# Editing an antibody Fv against the protease Prp

The target is the ribosomal processing cysteine protease Prp from Eubacteriales.

Target sequence: MTIIQIENDPGHYKLVAIGHAGRAEGEDGNLVCAAVSALTQTLVQFCRDRSSRIAQYNDRIGDADIYIRACTIRPDPEISGAFALVETGLRMVEKSNPGRIQIVGGESMHTE

Starting Fv, with heavy (HC) and light (LC) chains each numbered sequentially: VH: EVQLVESGGGLVQPGGSLRLSCAASGFRFSRSYMSWVRQAPGKGLEWVSVITNDGDTHYADSVKGRFTISRHNSKNTLYLQMNSLRAEDTAVYYCARQGLGNPVWGQGTTVTVSS VL: DIVMTQSPSFLSASVGDRVTITCRASQGISKALAWYQQKPGKAPKLLIYAADLLESGVPSRFSGSGSGTEFTLTISSLQPEDFATYYCQQLFNFLSFTFGQGTKLEIK

In silico complex, binder last:
């Protein structure tokens, strides 16, 4: 199971993803891992492309873990929006694949 | 700045009740998992309870059925209702924002259960 | 619950020594582990999160390593202010955040 936490506070943006999603019976490849990887690595590239305006930026893409930390001097609506968009995508994957990924914290799309 | 401030500790008799509060600021409280952690005198840290952003609760076996964690999101406040208190519940109780990344801690409030 | 076991429970070392503390989980927790420093009368202070990531403001002499079931906190050159008790915490089961029993570090 992949466990994901997303922090999206003013000036402080972080994503941590740990572990592999298990394969579903009869699944060709691991579609959940592919979806999570696409969403999280897109966020990494989005932040890297803008790293010159990020006061502290770190990322790590490992075999079974992804870490992104972006700290900005002032709140950054573009970075915040990117984190919110990726959270939305990851929640869609979570809802469609119970027990394979789990997002810790945040809000549901319905209660915003 | 993220801050967690516990209150409501004190001296109570065995079998008594006490309610702890934790005031939170500087982060989106309603989106966070929140927990209570305690430390008995001279002992290590012990997780007590957690409440999710959706209001689901979980307890350590040592307190299950006696303690109730709750939250009031519009007041940015976490609670721990402690009933049927025992001498072994004597501890400093910490409020914590929990997660995979960087947990945040309060300063603690002291609960003493003695006759 | 995931049982966390620290080793050693007590450690005595001199200023300048390299100190290693280990933490073992009863099941795989990937890198979902934090290390804390606690001085007497104070709340725990986060040192390391995600097994090997240094918290902001923590001296670079602290480092973490490990994945799965075995984890290590290292202090590369012990300083007098490092006298404390150290705890690991698993963050993998986010509905039960259990701690190791602690390692008391005493400096000669």
């Amino acid at each position: 199971m992949t466990i994901i936490q997303i922090e999206n506070d003013p000036g402080h943006y972080k994503l941590v993803a740990i572990g592999h999603a298990g394969r579903a019976e009869g699944e060709d490849g691991n579609l959940v891992c592919a979806a999570v990887s696409a969403l999280t690595q897109t966020l990494v590239q989005f932040c890297r492309d803008r790293s010159s305006r990020i006061a502290q930026y770190n990322d790590r893409i490992g075999d079974a873990d992804i870490y992104i930390r972006a700290c900005t001097i002032r709140p950054d609506p573009e970075i915040s929006g990117a984190f919110a968009l990726v959270e939305t995508g990851l929640r869609m994957v979570e809802k469609s694949n119970p027990g394979r990924i789990q997002i810790v914290g945040g809000e549901s799309m319905h209660t915003e | 700045e993220v801050q967690l401030v516990e209150s409501g500790g004190g001296l109570v008799q065995p079998g008594g009740s006490l309610r702890l509060s934790c005031a939170a600021s500087g982060f989106r409280f309603s989106r966070s998992y929140m927990s209570w952690v305690r430390q008995a005198p001279g002992k290590g840290l012990e997780w007590v309870s957690v409440i999710t952003n959706d209001g689901d609760t979980h307890y350590a076996d040592s307190v299950k059925g006696r303690f109730t964690i709750s939250r009031h999101n519009s007041k940015n406040t976490l609670y721990l209702q402690m009933n049927s208190l025992r001498a072994e519940d004597t501890a400093v109780y910490y409020c914590a924002r929990q997660g995979l990344g960087n947990p945040v801690w309060g300063q603690g409030t002291t609960v003493t259960v003695s006759s | 619950d995931i049982v966390m076991t620290q080793s050693p429970s007590f450690l005595s070392a001199s200023v300048g020594d390299r100190v290693t503390i280990t933490c073992r989980a009863s099941q795989g927790i990937s890198k979902a582990l934090a290390w804390y420093q606690q001085k007497p009368g104070k709340a725990p202070k986060l040192l390391i999160y995600a097994a090997d990531l240094l918290e902001s403001g923590v001296p670079s002499r602290f480092s973490g390593s490990g994945s799965g079931t075995e984890f290590t906190l290292t202090i590369s050159s012990l300083q007098p202010e490092d006298f404390a008790t150290y705890y690991c915490q698993q963050l993998f089961n986010f509905l039960s955040f259990t701690f190791g029993q602690g390692t008391k570090l005493e400096i000669k």

All structures and effects on binding described here are computed, not measured.

## The heavy-chain loops and the light-chain flank

The first variant, HC Gly101→Ser in CDR-H3, is predicted to strengthen binding. Glycine makes no steady contact. Serine hydrogen-bonds through its backbone to target Gln5 and Lys14, reaches Gln5 with its hydroxyl, and packs against Val16. Elsewhere, HC Asp54 gains a hydrogen bond to the backbone of target Met109. A small polar residue appears to suit these target strands, and the variant becomes the current lead.

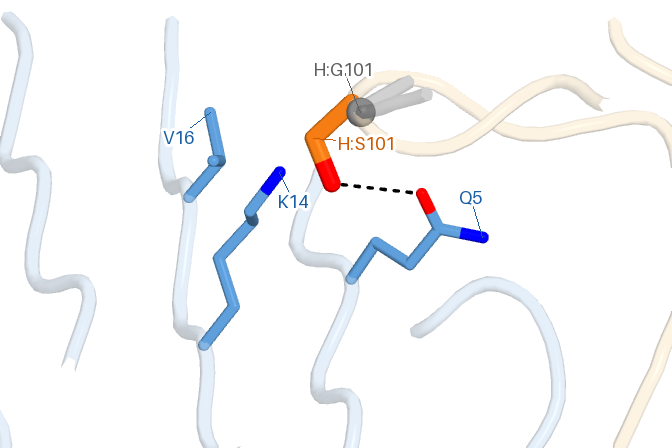
HC Gly101→Ser beside target Gln5, Lys14 and Val16, with the old residue gray, the new one orange and target residues blue. Each close-up shows one of several predicted models, with close polar atoms joined by dashes; the text follows the consensus of the predictions, so the two can differ.

With LC Ala32→His in CDR-L1, the Fv is far less likely to bind, by the model. Alanine only grazes target Ile3 and Ile18, whereas histidine presses against both. The pose shifts, and HC Arg28 and HC Arg31 lose hydrogen bonds. The ring probably needs more room than this hydrophobic patch allows, so added contact here costs contacts elsewhere.

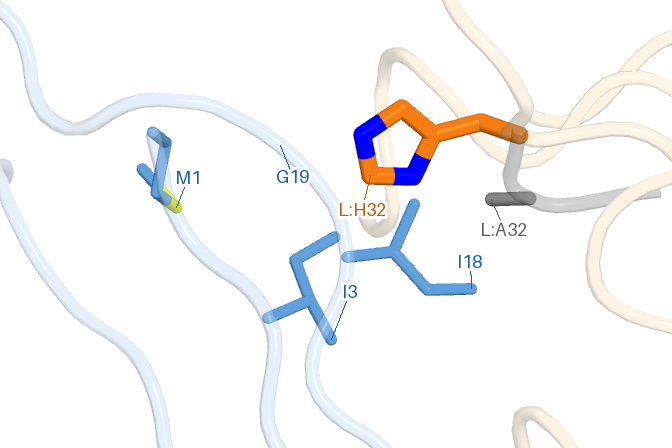
LC Ala32→His beside target Ile3 and Ile18.

LC Ser56→Arg in CDR-L2 is predicted to weaken binding. Serine lies just within reach of target Arg69. Arginine gains a hydrogen bond to target Gln56 but brings its positive charge close to Arg69, and the HC Asp54 bond to target Met109 disappears. Repulsion plausibly outweighs the new bond.

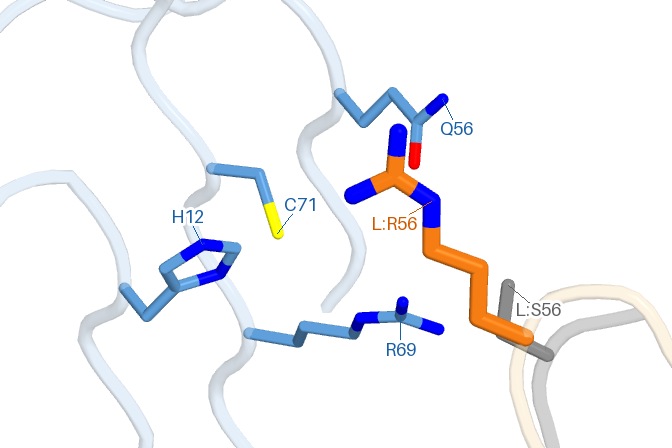
LC Ser56→Arg near target Gln56 and Arg69.

The charge reversal HC Arg31→Asp in CDR-H1 is predicted to weaken binding greatly. Arginine forms a salt bridge with target Glu87 and hydrogen-bonds to the target backbone at Ile6 and Gly106. Aspartate is shorter and would probably be repelled by this acidic neighborhood, although the variant yields no reliable pose to inspect.

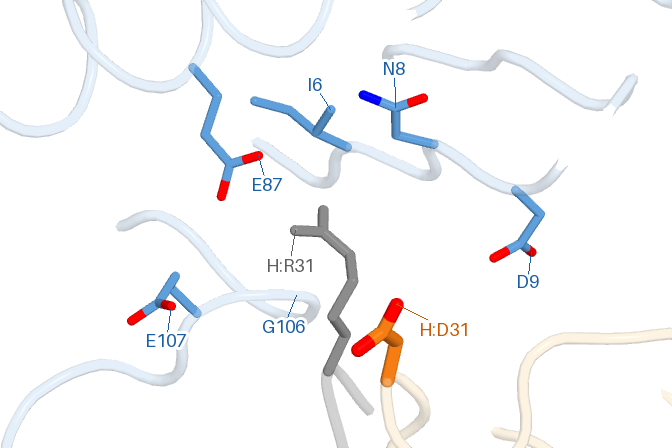
HC Arg31→Asp with target Ile6, Glu87, Gly106 and Glu107.

HC Arg97→Leu, at the base of CDR-H3, makes binding much less likely, by the model. Arginine merely brushes target Asp9, and leucine has no steady partner. Yet the pose shifts, and CDR-H1 loses hydrogen bonds to target Ile6, Asp9 and Gly106. The arginine may therefore act indirectly, supporting the shape of neighboring loops.

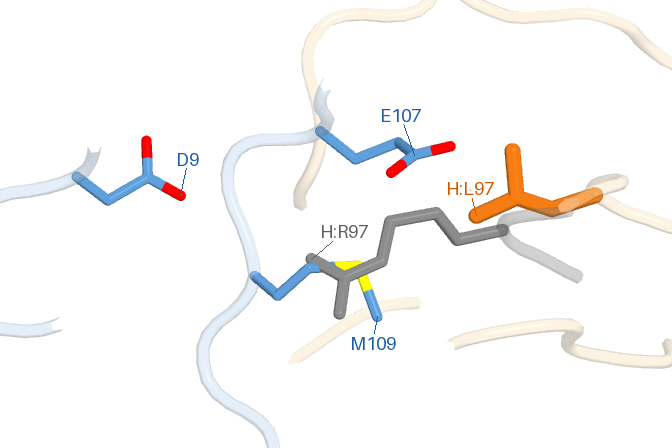
HC Arg97→Leu near target Asp9, Glu107 and Met109.

For HC Leu100→Trp in CDR-H3, the prediction is much weaker binding. Leucine rests against target Gln5, Val16 and Ile18 while its backbone hydrogen-bonds to Gln5. With tryptophan, the model cannot place the Fv with confidence. Both side chains are hydrophobic, so the likely difficulty is fitting a broad, rigid ring into the space leucine fills.

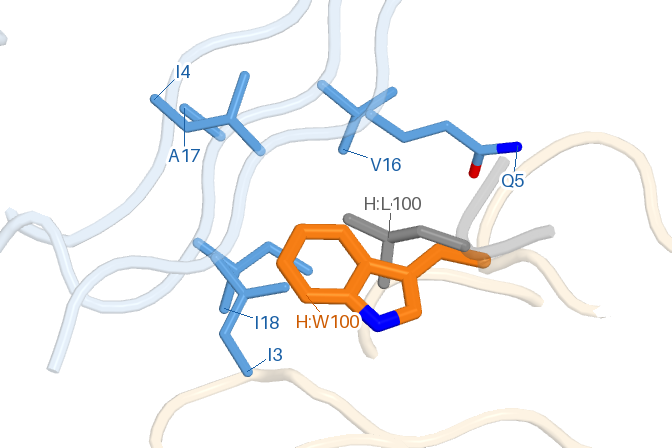
HC Leu100→Trp among target Ile3, Gln5, Val16 and Ile18.

LC Asp52→Glu in CDR-L2 leaves predicted binding about the same. Either acid forms a salt bridge with target Arg60 while lying near the like charge of target Asp65. The extra methylene adds no interaction, and LC Leu53 loses its packing against target Arg60. The current lead keeps aspartate.

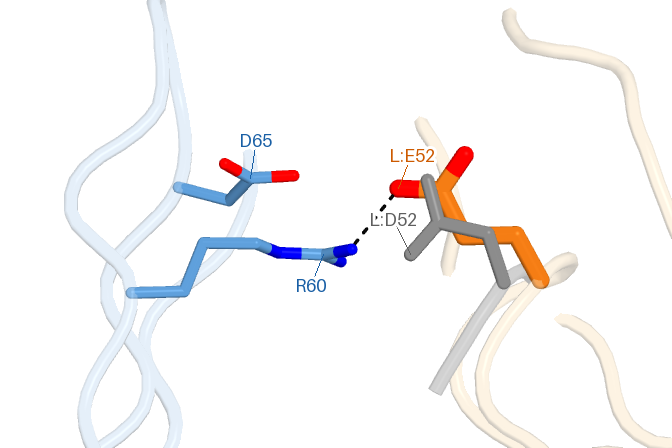
LC Asp52→Glu beside target Arg60 and Asp65.

## Around target Gln5, Ile3 and Val104

HC Gly99→Ile in CDR-H3 makes the Fv less likely to bind, by the model. Isoleucine packs against target Gln5, which glycine hardly reaches. However, nearby HC Ser101 loses its backbone hydrogen bond to target Lys14 and its contact with target Val16. A branched side chain may disturb a loop shape that glycine adopts easily.

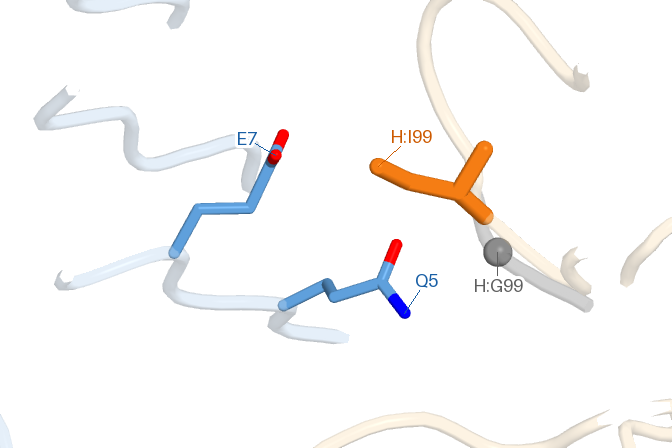
HC Gly99→Ile near target Gln5 and Glu7.

In CDR-H1, HC Tyr33→Thr is predicted to weaken binding sharply. The tyrosine ring lies against target Val104 and Gly105, while threonine makes no lasting contact. The light chain gains some packing, but HC Arg28 and HC Arg31 lose hydrogen bonds. Threonine seems too short to reach the surface the ring covers.

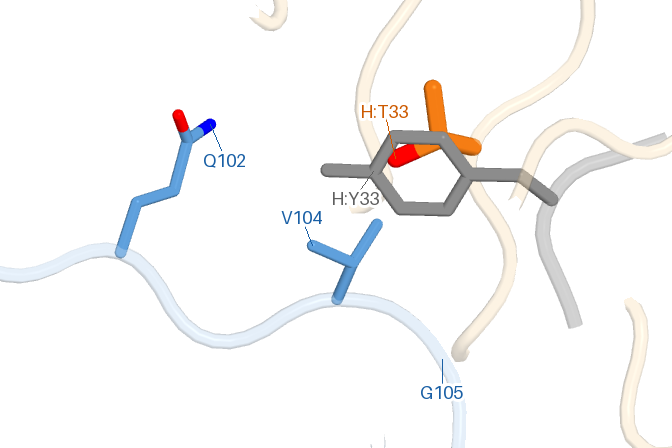
HC Tyr33→Thr with target Gln102, Val104 and Gly105.

The variant LC Leu91→Tyr in CDR-L3 is far less likely to bind, by the model. Leucine skims target Ile3, and tyrosine only skims Ile3 and Ile18. Across the interface, CDR-H1 and CDR-H2 lose hydrogen bonds. The local contacts do not explain so large an effect.

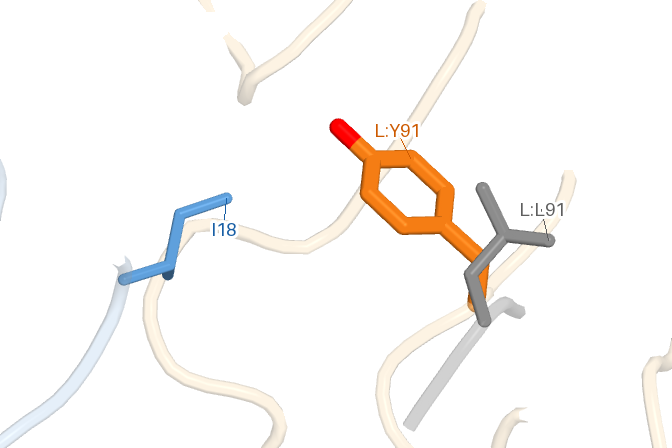
LC Leu91→Tyr near target Ile18.

HC Tyr33→Trp is predicted to strengthen binding. Packing moves from target Val104 and Gly105 to Gln102 and Val104. HC Asn102 gains contact with target Glu7, and LC Phe94 with target Met1, although HC Arg28, HC Arg31 and HC Ser101 give up hydrogen bonds. Together with the threonine result, this suggests that the site rewards a broad aromatic face. Tryptophan joins HC Ser101 in the current lead.

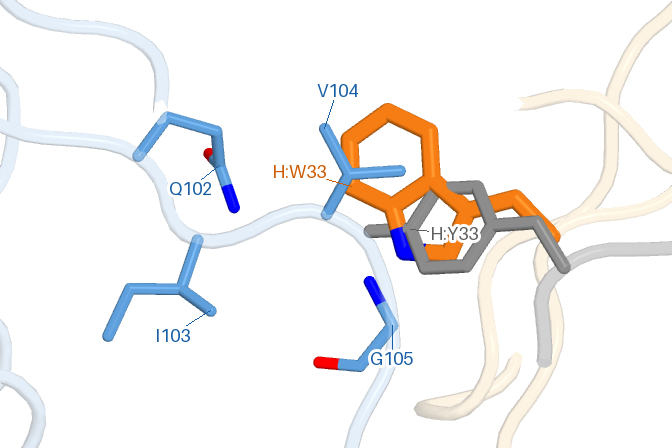
HC Tyr33→Trp beside target Gln102, Ile103, Val104 and Gly105.

On this background, HC Gly99→Leu is predicted to weaken binding greatly. Glycine lightly touches target Gln5 and Val104; leucine packs against Gln5. Some contacts form elsewhere, but the recently gained ones with target Glu7 and Met1 vanish. Since isoleucine also fares poorly here, the loop probably depends on glycine's small size or backbone freedom.

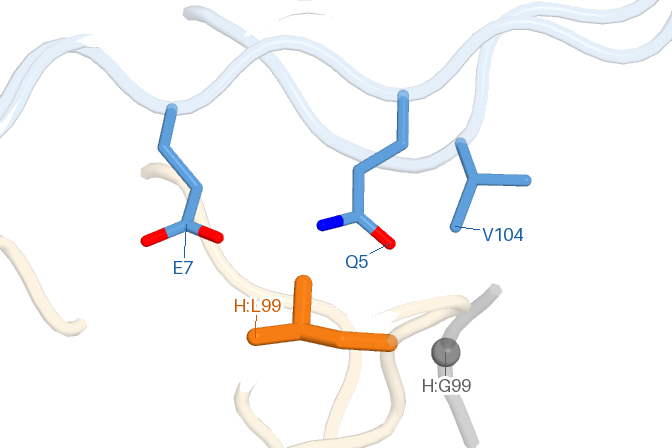
HC Gly99→Leu near target Gln5, Glu7 and Val104.

By the model, HC Trp33→Asn makes binding far less likely. Tryptophan covers target Gln102 and Val104, whereas the asparagine variant has no dependable pose. The result echoes threonine: a small polar side chain apparently cannot replace the packing surface of a ring.

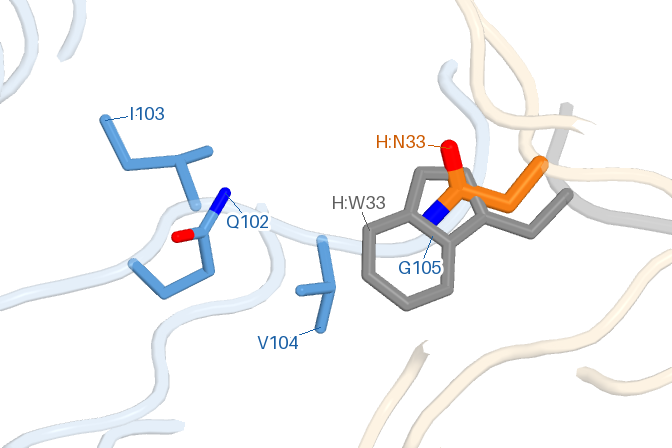
HC Trp33→Asn with target Gln102, Val104 and Gly105.

Much weaker binding is predicted for HC Asn102→Lys in CDR-H3. Asparagine hydrogen-bonds to target Gln5 and rests against Glu7. Lysine does neither and only grazes target Lys14, while the salt bridge between LC Lys31 and target Asp65 also breaks. An acidic neighbor evidently does not guarantee that a positive charge helps; the short amide probably fits the local geometry better.

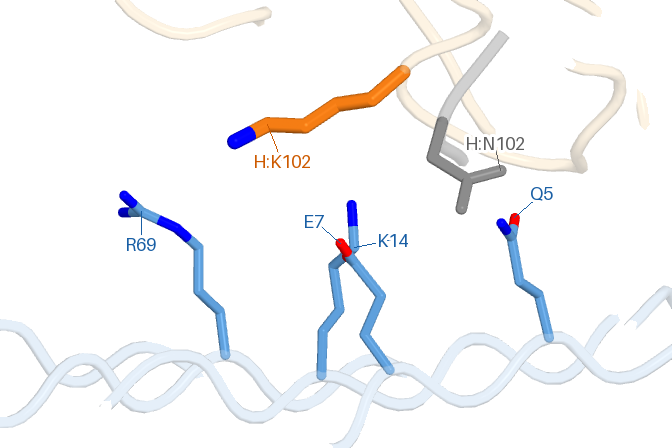
HC Asn102→Lys among target Gln5, Glu7 and Lys14.

## CDR-L3 and the CDR-H1 edge

LC Phe94→Val in CDR-L3 makes the Fv more likely to bind, by the model. Phenylalanine contacts target Met1, Ile3, Gln102 and Val104, while valine keeps only Gln102. HC Leu100 trades contact with target Val16 for Ile4, and LC Lys31 leaves target Ile18. These contacts do not readily explain the gain, though a smaller side chain might ease crowding. Valine is carried into the current lead.

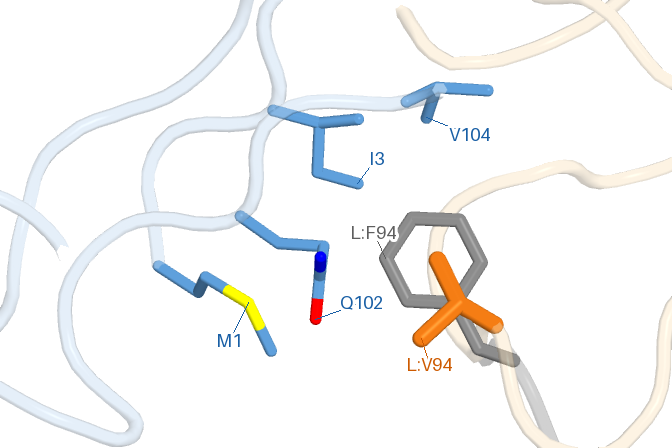
LC Phe94→Val with target Met1, Ile3, Gln102 and Val104.

In the same loop, LC Phe92→Lys is predicted to weaken binding severely. Phenylalanine packs against target Ile3, whereas lysine makes only glancing contact with Met1 and Ile3. A flexible, charged side chain is probably a poor cover for this hydrophobic spot.

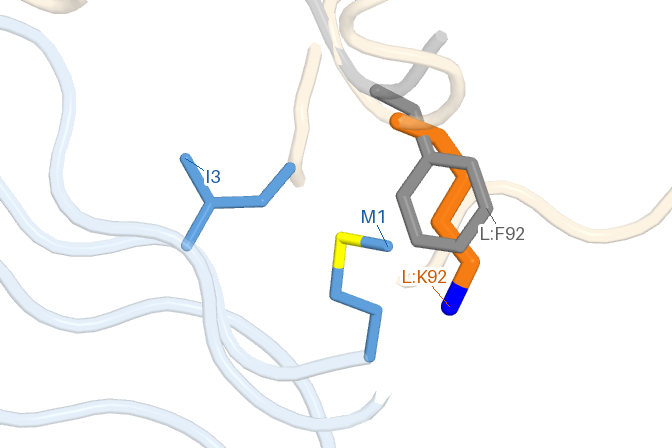
LC Phe92→Lys beside target Met1 and Ile3.

With HC Arg28→Leu in CDR-H1, predicted binding is essentially unchanged. Arginine forms a salt bridge with target Glu107, while leucine just brushes target Met109. HC Arg31 also loses its salt bridge to target Glu107 and hydrogen-bonds to that residue's backbone instead. These charge pairs appear replaceable, but the edit brings no advantage and is not kept.

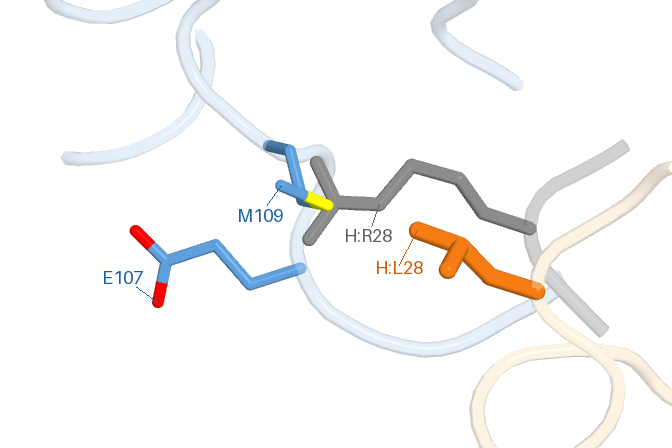
HC Arg28→Leu near target Glu107 and Met109.

## The whole interface

The best design combines HC Gly101→Ser, HC Tyr33→Trp and LC Phe94→Val. By the model, it is far more likely to bind than the starting Fv, and its interface is predicted with confidence.

Final sequence: VH: EVQLVESGGGLVQPGGSLRLSCAASGFRFSRSWMSWVRQAPGKGLEWVSVITNDGDTHYADSVKGRFTISRHNSKNTLYLQMNSLRAEDTAVYYCARQGLSNPVWGQGTTVTVSS VL: DIVMTQSPSFLSASVGDRVTITCRASQGISKALAWYQQKPGKAPKLLIYAADLLESGVPSRFSGSGSGTEFTLTISSLQPEDFATYYCQQLFNVLSFTFGQGTKLEIK

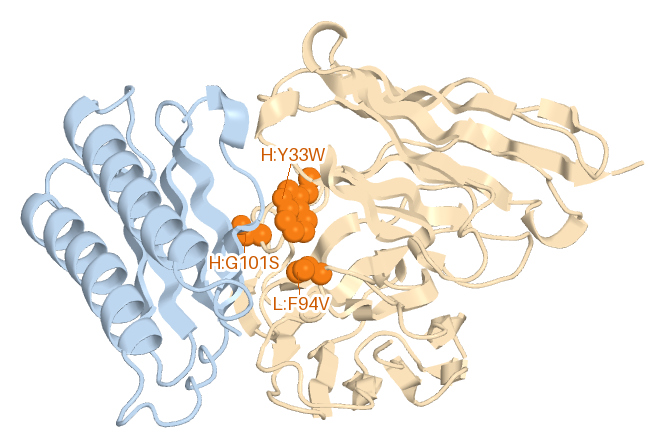
The final complex, with the target pale blue, the binder pale orange and the side chains that differ from the start as orange spheres.

The predictions favor a compact CDR-H3 along the target strand from Ile3 to Glu7: glycine at HC 99, leucine at HC 100, and the small hydrogen-bonding residues serine and asparagine at HC 101 and HC 102. They also favor a large aromatic at HC 33 against target Gln102 and Val104, phenylalanine at LC 92 against target Ile3, and valine over phenylalanine at LC 94.

Around this core, the model prefers arginine at HC 31 and HC 97 and a small residue at LC 32. It accepts either acid at LC 52, opposite target Arg60, and either arginine or leucine at HC 28. The changes it disfavors are added bulk at HC 99, HC 100, LC 32 or LC 91, a small polar residue at HC 33, an acid at HC 31, and a positive side chain at HC 102, LC 56 or LC 92.